Substitutions in a minibinder against a Frankia PsrA protein

The target is the PsrA tetracyclin repressor-like C-terminal domain-containing protein from Frankia.

Target sequence: MESLPDLDMLWMGLCSTIRHGATAARLGAYTPGVVDALEPGVTPWAARMLAAEDLIRNAAAGLDSPQDRAVRLLLGLSPGTAGLRVSVRRARAADALRIAPASLRGDREHALMWDLAVQVCKLLLQR

Starting binder sequence: MSRRFSRESLEQMLRELEEGIRAARQGDEAYFIRLEPNGHPGASEAELRSLVRQWNPPRPEQLALAERNLAYARRLLAA

Backbone model:
Amino acid sequence: MESLPDLDMLWMGLCSTIRHGATAARLGAYTPGVVDALEPGVTPWAARMLAAEDLIRNAAAGLDSPQDRAVRLLLGLSPGTAGLRVSVRRARAADALRIAPASLRGDREHALMWDLAVQVCKLLLQR
Amino acid sequence: MSRRFSRESLEQMLRELEEGIRAARQGDEAYFIRLEPNGHPGASEAELRSLVRQWNPPRPEQLALAERNLAYARRLLAA
């Protein structure tokens, strides 16, 4: 029977993906605990990495505009953004939200990740 | 039979793995060579327990892992 991760722990894990992004290869390399939390089990590691990225993408799609676009930019999931440094991704996400990049850093960024974590939990309950 | 992932995500992972392995072998900045510890300063004890499951492999092991993941991804694409 499935059990949900603790929302606070999921939130912290999702925040940790901002630095390097949330494409499957980067999740597996830098935040493997997020892969384990989202996609536990015995399937091959690469498959779990892919499934974790897809879960995050589907969760982001559940957010209202423009938060959905800001999350995809921030996590390197928008086209052409996977290799960009975090400072560039933050600037683009702030632009999507129509705020200055300095205003995004900190509490607003963490609130955005909290909203994402809630969407992830909703998707996990639907499994 | 059912996939939990999209073909787009698989192709993106292949691109990143191939680019990263090439960069690492050429001495360039690869996406997986800059190993970062979990950087949540001020984490509570509950947060630390959750983070225990999180790991960042050492750089040589990240290259080996990337090569294994690439081989697996190529098998998925060929099937």

All structures and binding effects described here are computed predictions, not laboratory measurements.

Round 1. Suppose L10F is introduced into helix 1 of the starting binder. What happens to binding? Result: It is predicted to weaken sharply. Binder Leu10 rests against target Leu50, whereas the Phe10 variant cannot be placed reliably on the target. Both side chains are hydrophobic, so the ring's size or shape is the likely problem.

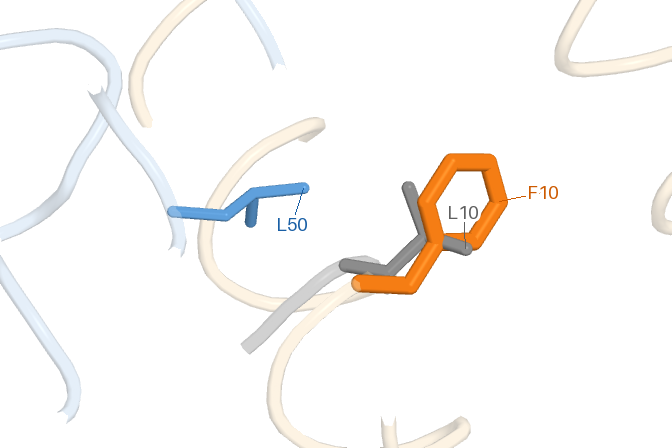
L10F overlaid on the earlier pose, with the old side chain in gray, the new one in orange and target Leu50 in blue. Each close-up shows one of several predicted models, with close polar atoms joined by dashes; the text follows the consensus of the predictions, so the two can differ.

Round 2. What is the expected effect of E36N, in binder helix 2? Result: It is expected to diminish binding. Binder Glu36 only grazes target Arg19, His20 and Tyr30, yet no dependable complex emerges with Asn36. The shorter, neutral amide may give up an attraction to the positively charged arginine.

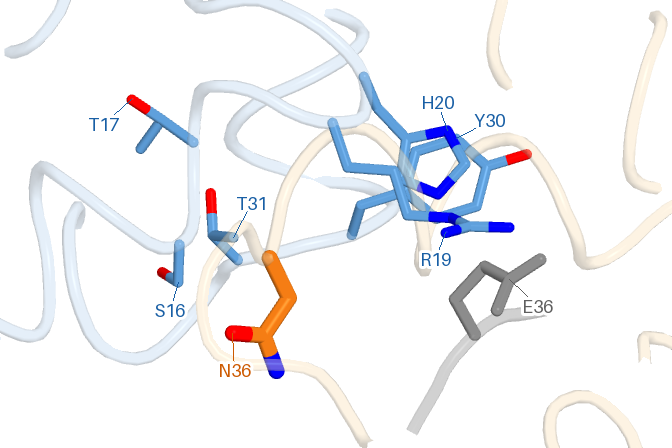
E36N overlaid on the earlier pose, near target Arg19, His20 and Tyr30.

Round 3. Is E36F, at the same binder position, a gain, a loss or neutral for binding? Result: A predicted loss. An aromatic ring replaces the lightly touching glutamate, and the binder's placement becomes uncertain. Extra hydrophobic surface apparently cannot stand in for the carboxylate.

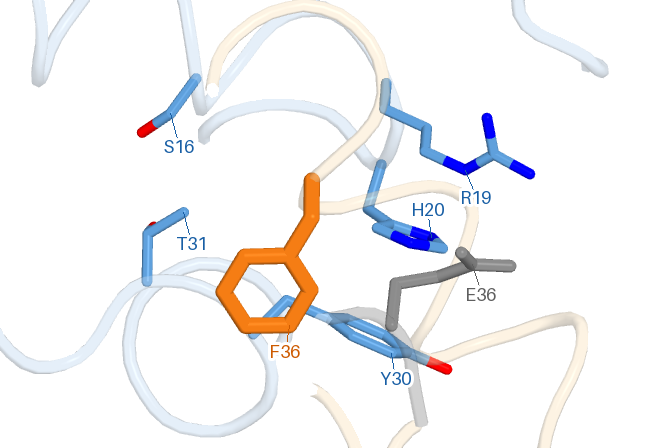
E36F overlaid on the earlier pose, near target Arg19, His20 and Tyr30.

Round 4. Would I regret ordering N69L, in binder helix 4? Result: Probably; modelled binding gets much worse. Binder Asn69 sits against target Ala46, and the Leu69 variant has no convincing bound arrangement. Leucine may fit poorly or lack a useful polar group, though the contacts do not settle this.

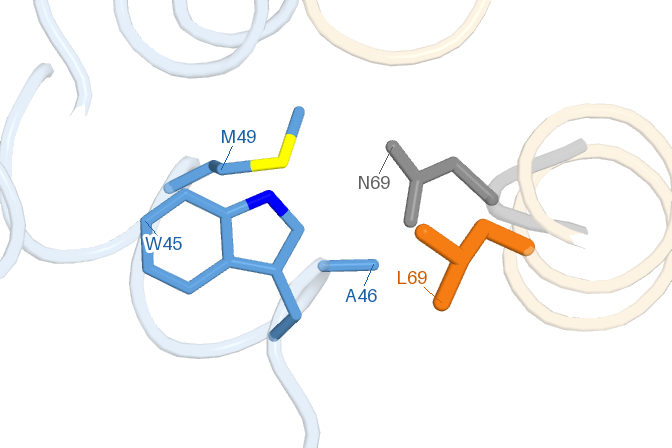
N69L overlaid on the earlier pose, with target Trp45, Ala46 and Met49.

Round 5. If binder helix 2 carries E36V, how does binding respond? Result: It is predicted to weaken. Binder Glu36 brushes target Arg19, His20 and Tyr30, while Val36 leaves the docking in doubt. Valine, like asparagine and phenylalanine, removes the negative charge, which suggests a shared cause. The starting binder remains the best design so far.

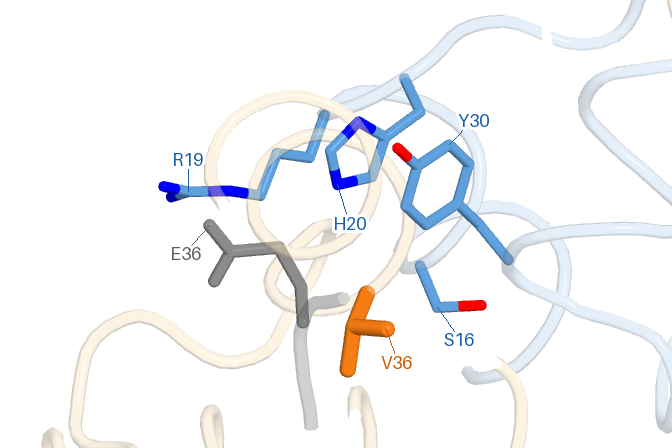
E36V overlaid on the earlier pose, with target Ser16, Arg19, His20 and Tyr30.

Round 6. In brief, what should F32W, in binder helix 2, do to binding? Result: It is expected to reduce it. Binder Phe32 makes only glancing contact with target Ala29 and Tyr30, and the Trp32 variant cannot be positioned with confidence. The larger indole may be hard to accommodate here.

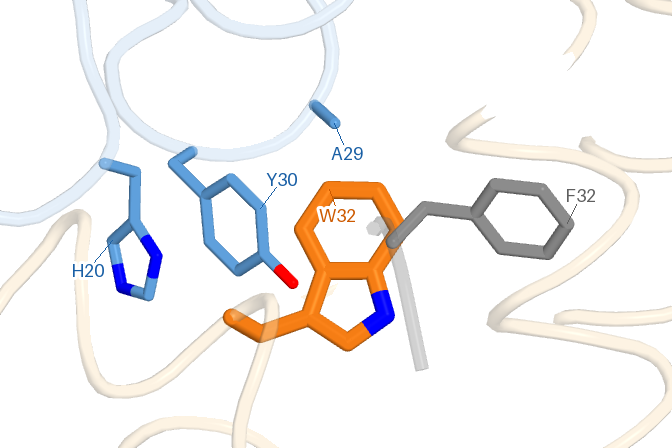
F32W overlaid on the earlier pose, with target His20, Ala29 and Tyr30.

Round 7. How would you label W55N, in binder helix 3: gain, loss or neutral? Result: A predicted gain. Binder Trp55 lies against target Pro32, whereas Asn55 has no consistent partner. The binder shifts, however, bringing its Leu35 against target Arg26 and letting its Asn56 hydrogen-bond to target Tyr30. Removing the bulky ring plausibly allows a better overall seating. W55N is carried forward.

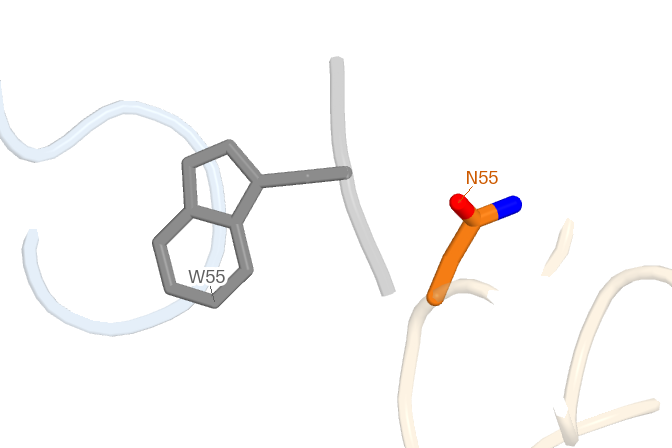
W55N with the old binder overlaid on the new pose and no target residue close enough to draw.

Round 8. Is E36K, in binder helix 2, a substitution I would regret? Result: Probably; predicted binding falls far below that of the best design so far. In that design, binder Glu36 now forms a salt bridge with target Arg19. Lys36 yields no trustworthy complex, perhaps because reversing the charge turns attraction into repulsion.

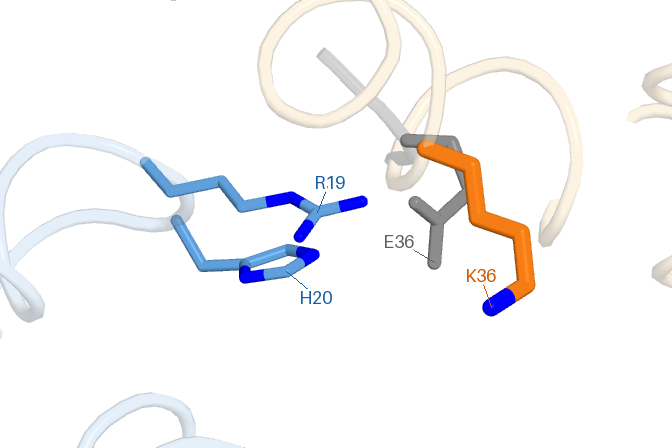
E36K overlaid on the earlier pose, with target Arg19 and His20.

Round 9. Suppose L10V is made in binder helix 1. What happens to binding? Result: It is predicted to improve. Binder Leu10 now only skims target Leu50, while Val10 nestles against it, although binder Asn56 loses its hydrogen bond to target Tyr30. Together with round 1, this suggests that a compact hydrophobic side chain fits best. L10V joins W55N in the best design so far.

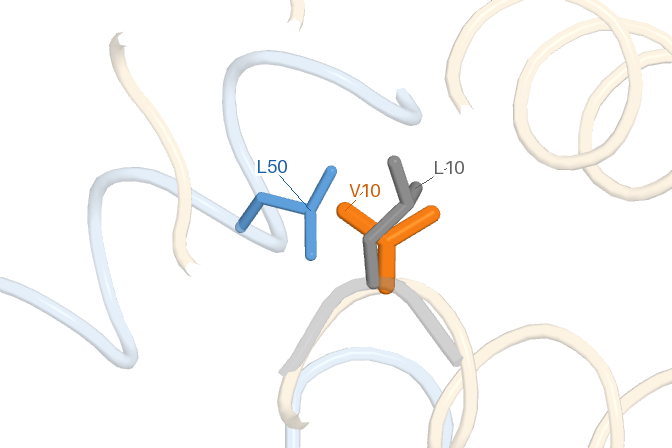
L10V beside target Leu50.

Round 10. What effect is expected from N69G, in binder helix 4? Result: Little change in predicted binding. Binder Asn69 presses on target Ala46, which Gly69 hardly reaches. Binder Asn56 regains its hydrogen bond to target Tyr30, while binder Tyr31 loses one to target Arg26 and binder Tyr72 leaves target Pro44. These changes may offset each other. Since the amide appears dispensable, leucine's trouble in round 4 is more likely one of fit. Asn69 stays.

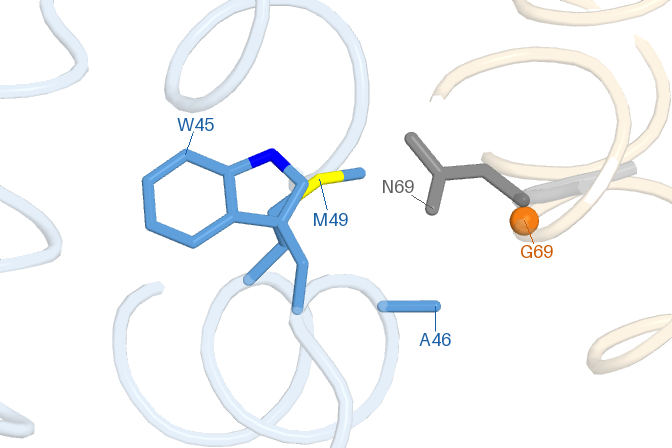
N69G with target Trp45, Ala46 and Met49.

Round 11. Does M13Q, in binder helix 1, count as a gain, a loss or neutral? Result: A large predicted loss. Binder Met13 lies across a hydrophobic patch formed by target Ala24, Ala25, Met49 and Leu50. With Gln13, no reliable binding position is found. Glutamine has a similar length, but its polar amide is probably costly to bury there.

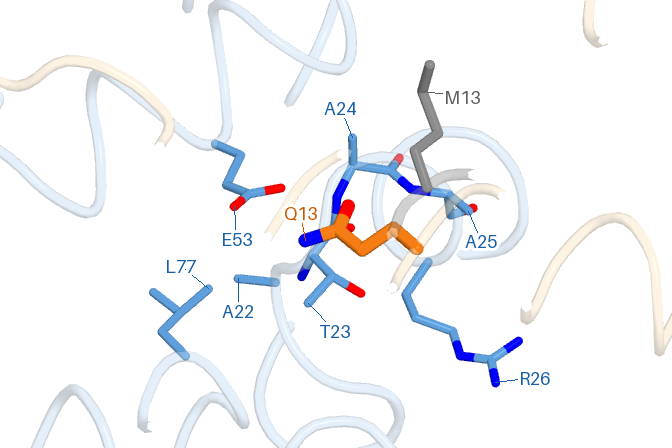
M13Q overlaid on the earlier pose, with target residues including Thr23, Ala24, Ala25 and Glu53.

Round 12. Would I be sorry to order M13A, at the same binder position? Result: Probably; computed binding is much worse. The Ala13 variant has no credible docked structure. Its methyl group is nonpolar but presumably too small to cover the patch that methionine spans, so reach seems to matter as well as hydrophobicity.

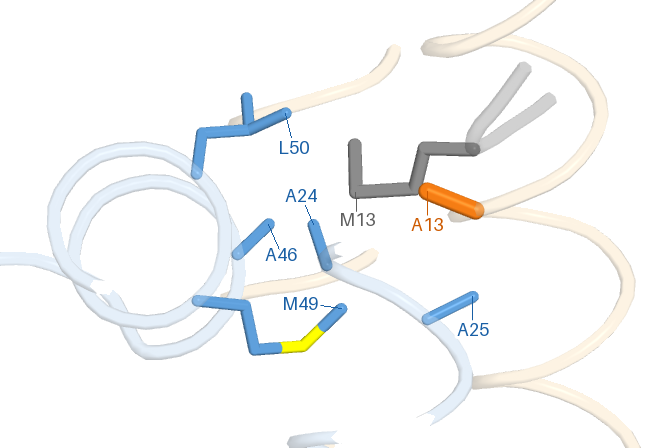
M13A with target Ala24, Ala25, Ala46, Met49 and Leu50.

Round 13. If E16N is introduced into binder helix 1, what becomes of binding? Result: It is predicted to weaken greatly. Binder Glu16 hydrogen-bonds to target Thr23 and lies along target Arg26, forming a salt bridge with it. The Asn16 variant's placement is unresolved. Asparagine can hydrogen-bond, but it is uncharged and may be too short for this arrangement.

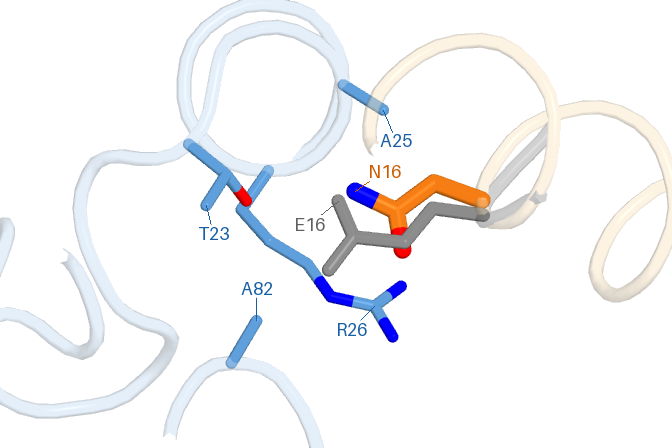
E16N overlaid on the earlier pose, with target Thr23, Ala25, Arg26 and Ala82.

Round 14. In short, what is the expected effect of P37R, in binder helix 2? Result: It is expected to enhance binding greatly. Binder Pro37 rests on target Arg85, which Arg37 only brushes, and the new contacts arise nearby. Binder Asn38 forms a backbone-to-backbone hydrogen bond with target Val86, and binder His40 settles against target Arg19 and hydrogen-bonds to it. Binder Tyr31 loses its hydrogen bond to target Arg26. Proline restricts the backbone, so replacing it may free this segment to meet the target. P37R is carried forward with L10V and W55N.

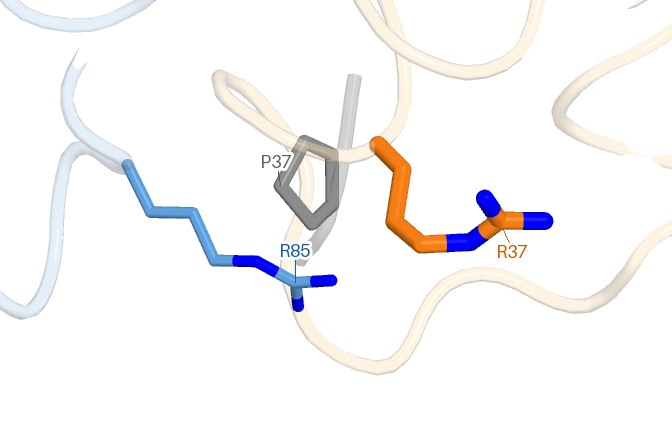
P37R beside target Arg85.

Round 15. Which label suits E16L, in binder helix 1: gain, loss or neutral? Result: A large predicted loss. Binder Glu16 contacts target Ala25 alongside its hydrogen bond to target Thr23 and salt bridge with target Arg26. A leucine side chain can make neither polar interaction, and the variant cannot be docked reliably. As in round 13, the carboxylate appears important.

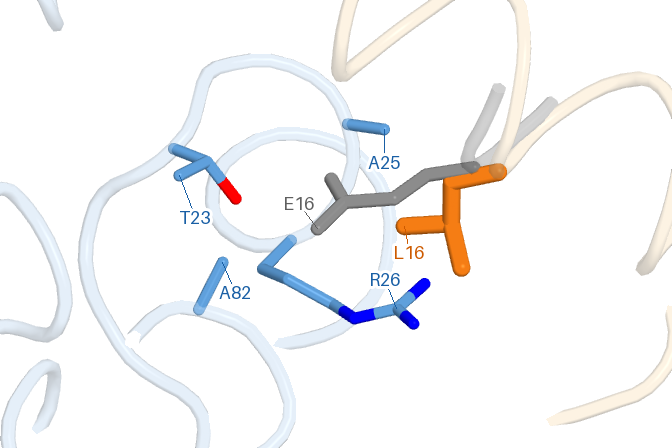
E16L overlaid on the earlier pose, with target Thr23, Ala25, Arg26 and Ala82.

Round 16. Would I regret choosing N56I, in the loop after binder helix 3? Result: Probably; predicted binding gets worse. In the best design so far, binder Asn56 again hydrogen-bonds to target Tyr30, whereas Ile56 keeps no stable target contact. Binder Asn55 also loses its contact with that tyrosine, and binder Glu36 its hydrogen bond to target His20. The amide at position 56 may help hold this region in place.

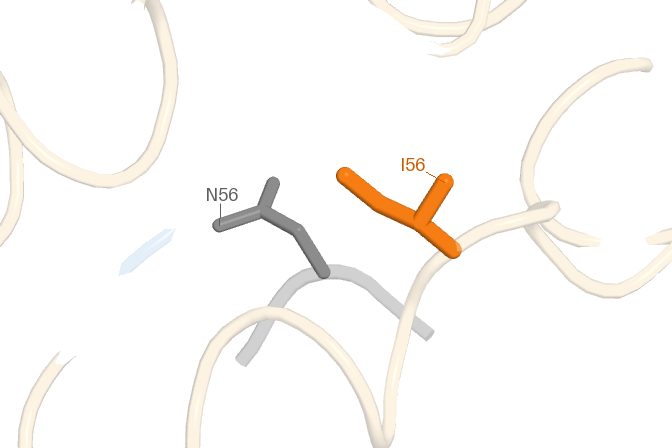
N56I with the old binder overlaid on the new pose and no target residue near enough to show.

Round 17. Suppose binder helix 2 receives L35P. How does binding change? Result: It is predicted to drop steeply. Binder Leu35 leans on target Arg26, while Pro35 merely grazes target His20 and Tyr30. Binder Glu36 loses its hydrogen bond to target His20, and target Val86 loses both its backbone bond with binder Asn38 and its contact with binder Pro41. Proline lacks a backbone NH and probably distorts the helix.

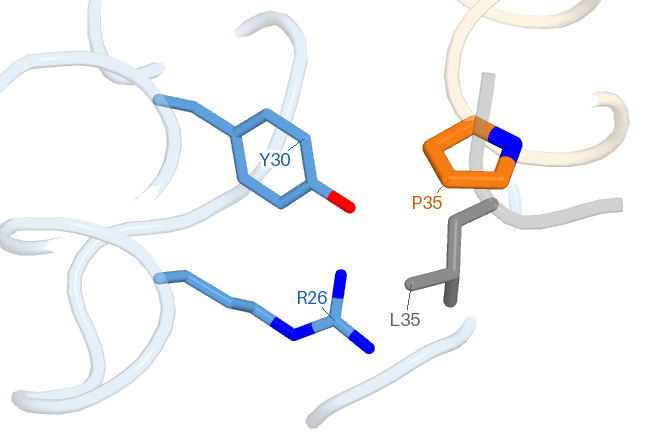
L35P with target Arg26 and Tyr30.

Round 18. What should be expected of Y72F, in binder helix 4? Result: Essentially no effect on predicted binding. Binder Tyr72 and its replacement both cover target Pro44, Ala46 and Ala47, suggesting that the ring matters more than the hydroxyl. Tyr72 stays.

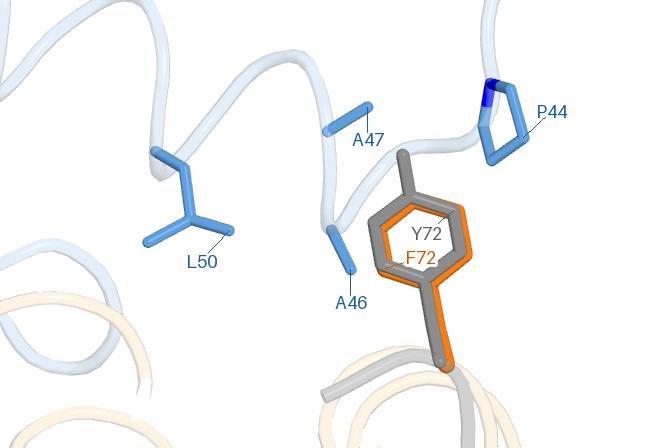
Y72F with target Pro44, Ala46, Ala47 and Leu50.

The best design overall combines L10V, P37R and W55N. It is predicted to bind far better than the starting binder, and its interface is modelled with confidence.

Final binder sequence: MSRRFSRESVEQMLRELEEGIRAARQGDEAYFIRLERNGHPGASEAELRSLVRQNNPPRPEQLALAERNLAYARRLLAA

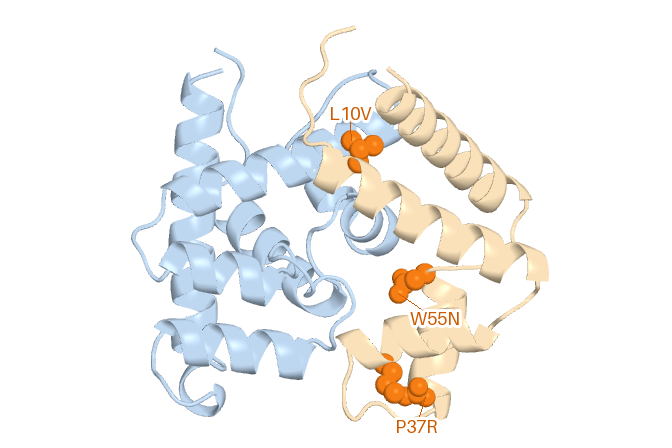
The final complex, with the target in pale blue, the binder in pale orange and side chains that differ from the start as orange spheres.

In binder helix 1, the predictions favor a compact hydrophobic Val10 against target Leu50, a long nonpolar Met13 across target Ala24, Ala25, Met49 and Leu50, and an acidic Glu16 reaching target Thr23 and Arg26. In helix 2, they favor Leu35 against target Arg26, glutamate at 36 near target Arg19 and His20, and arginine over proline at 37, where the benefit seems to come through neighboring residues meeting target Arg19 and Val86. Small polar asparagines at binder positions 55 and 56 suit target Tyr30, and either tyrosine or phenylalanine at 72 covers target Pro44, Ala46 and Ala47.

The predictions disfavor added bulk at binder positions 10, 32 and 69, tryptophan at 55, a polar or very small residue at 13, loss of the negative charge at 16 or 36, isoleucine at 56, and proline at 35 or 37.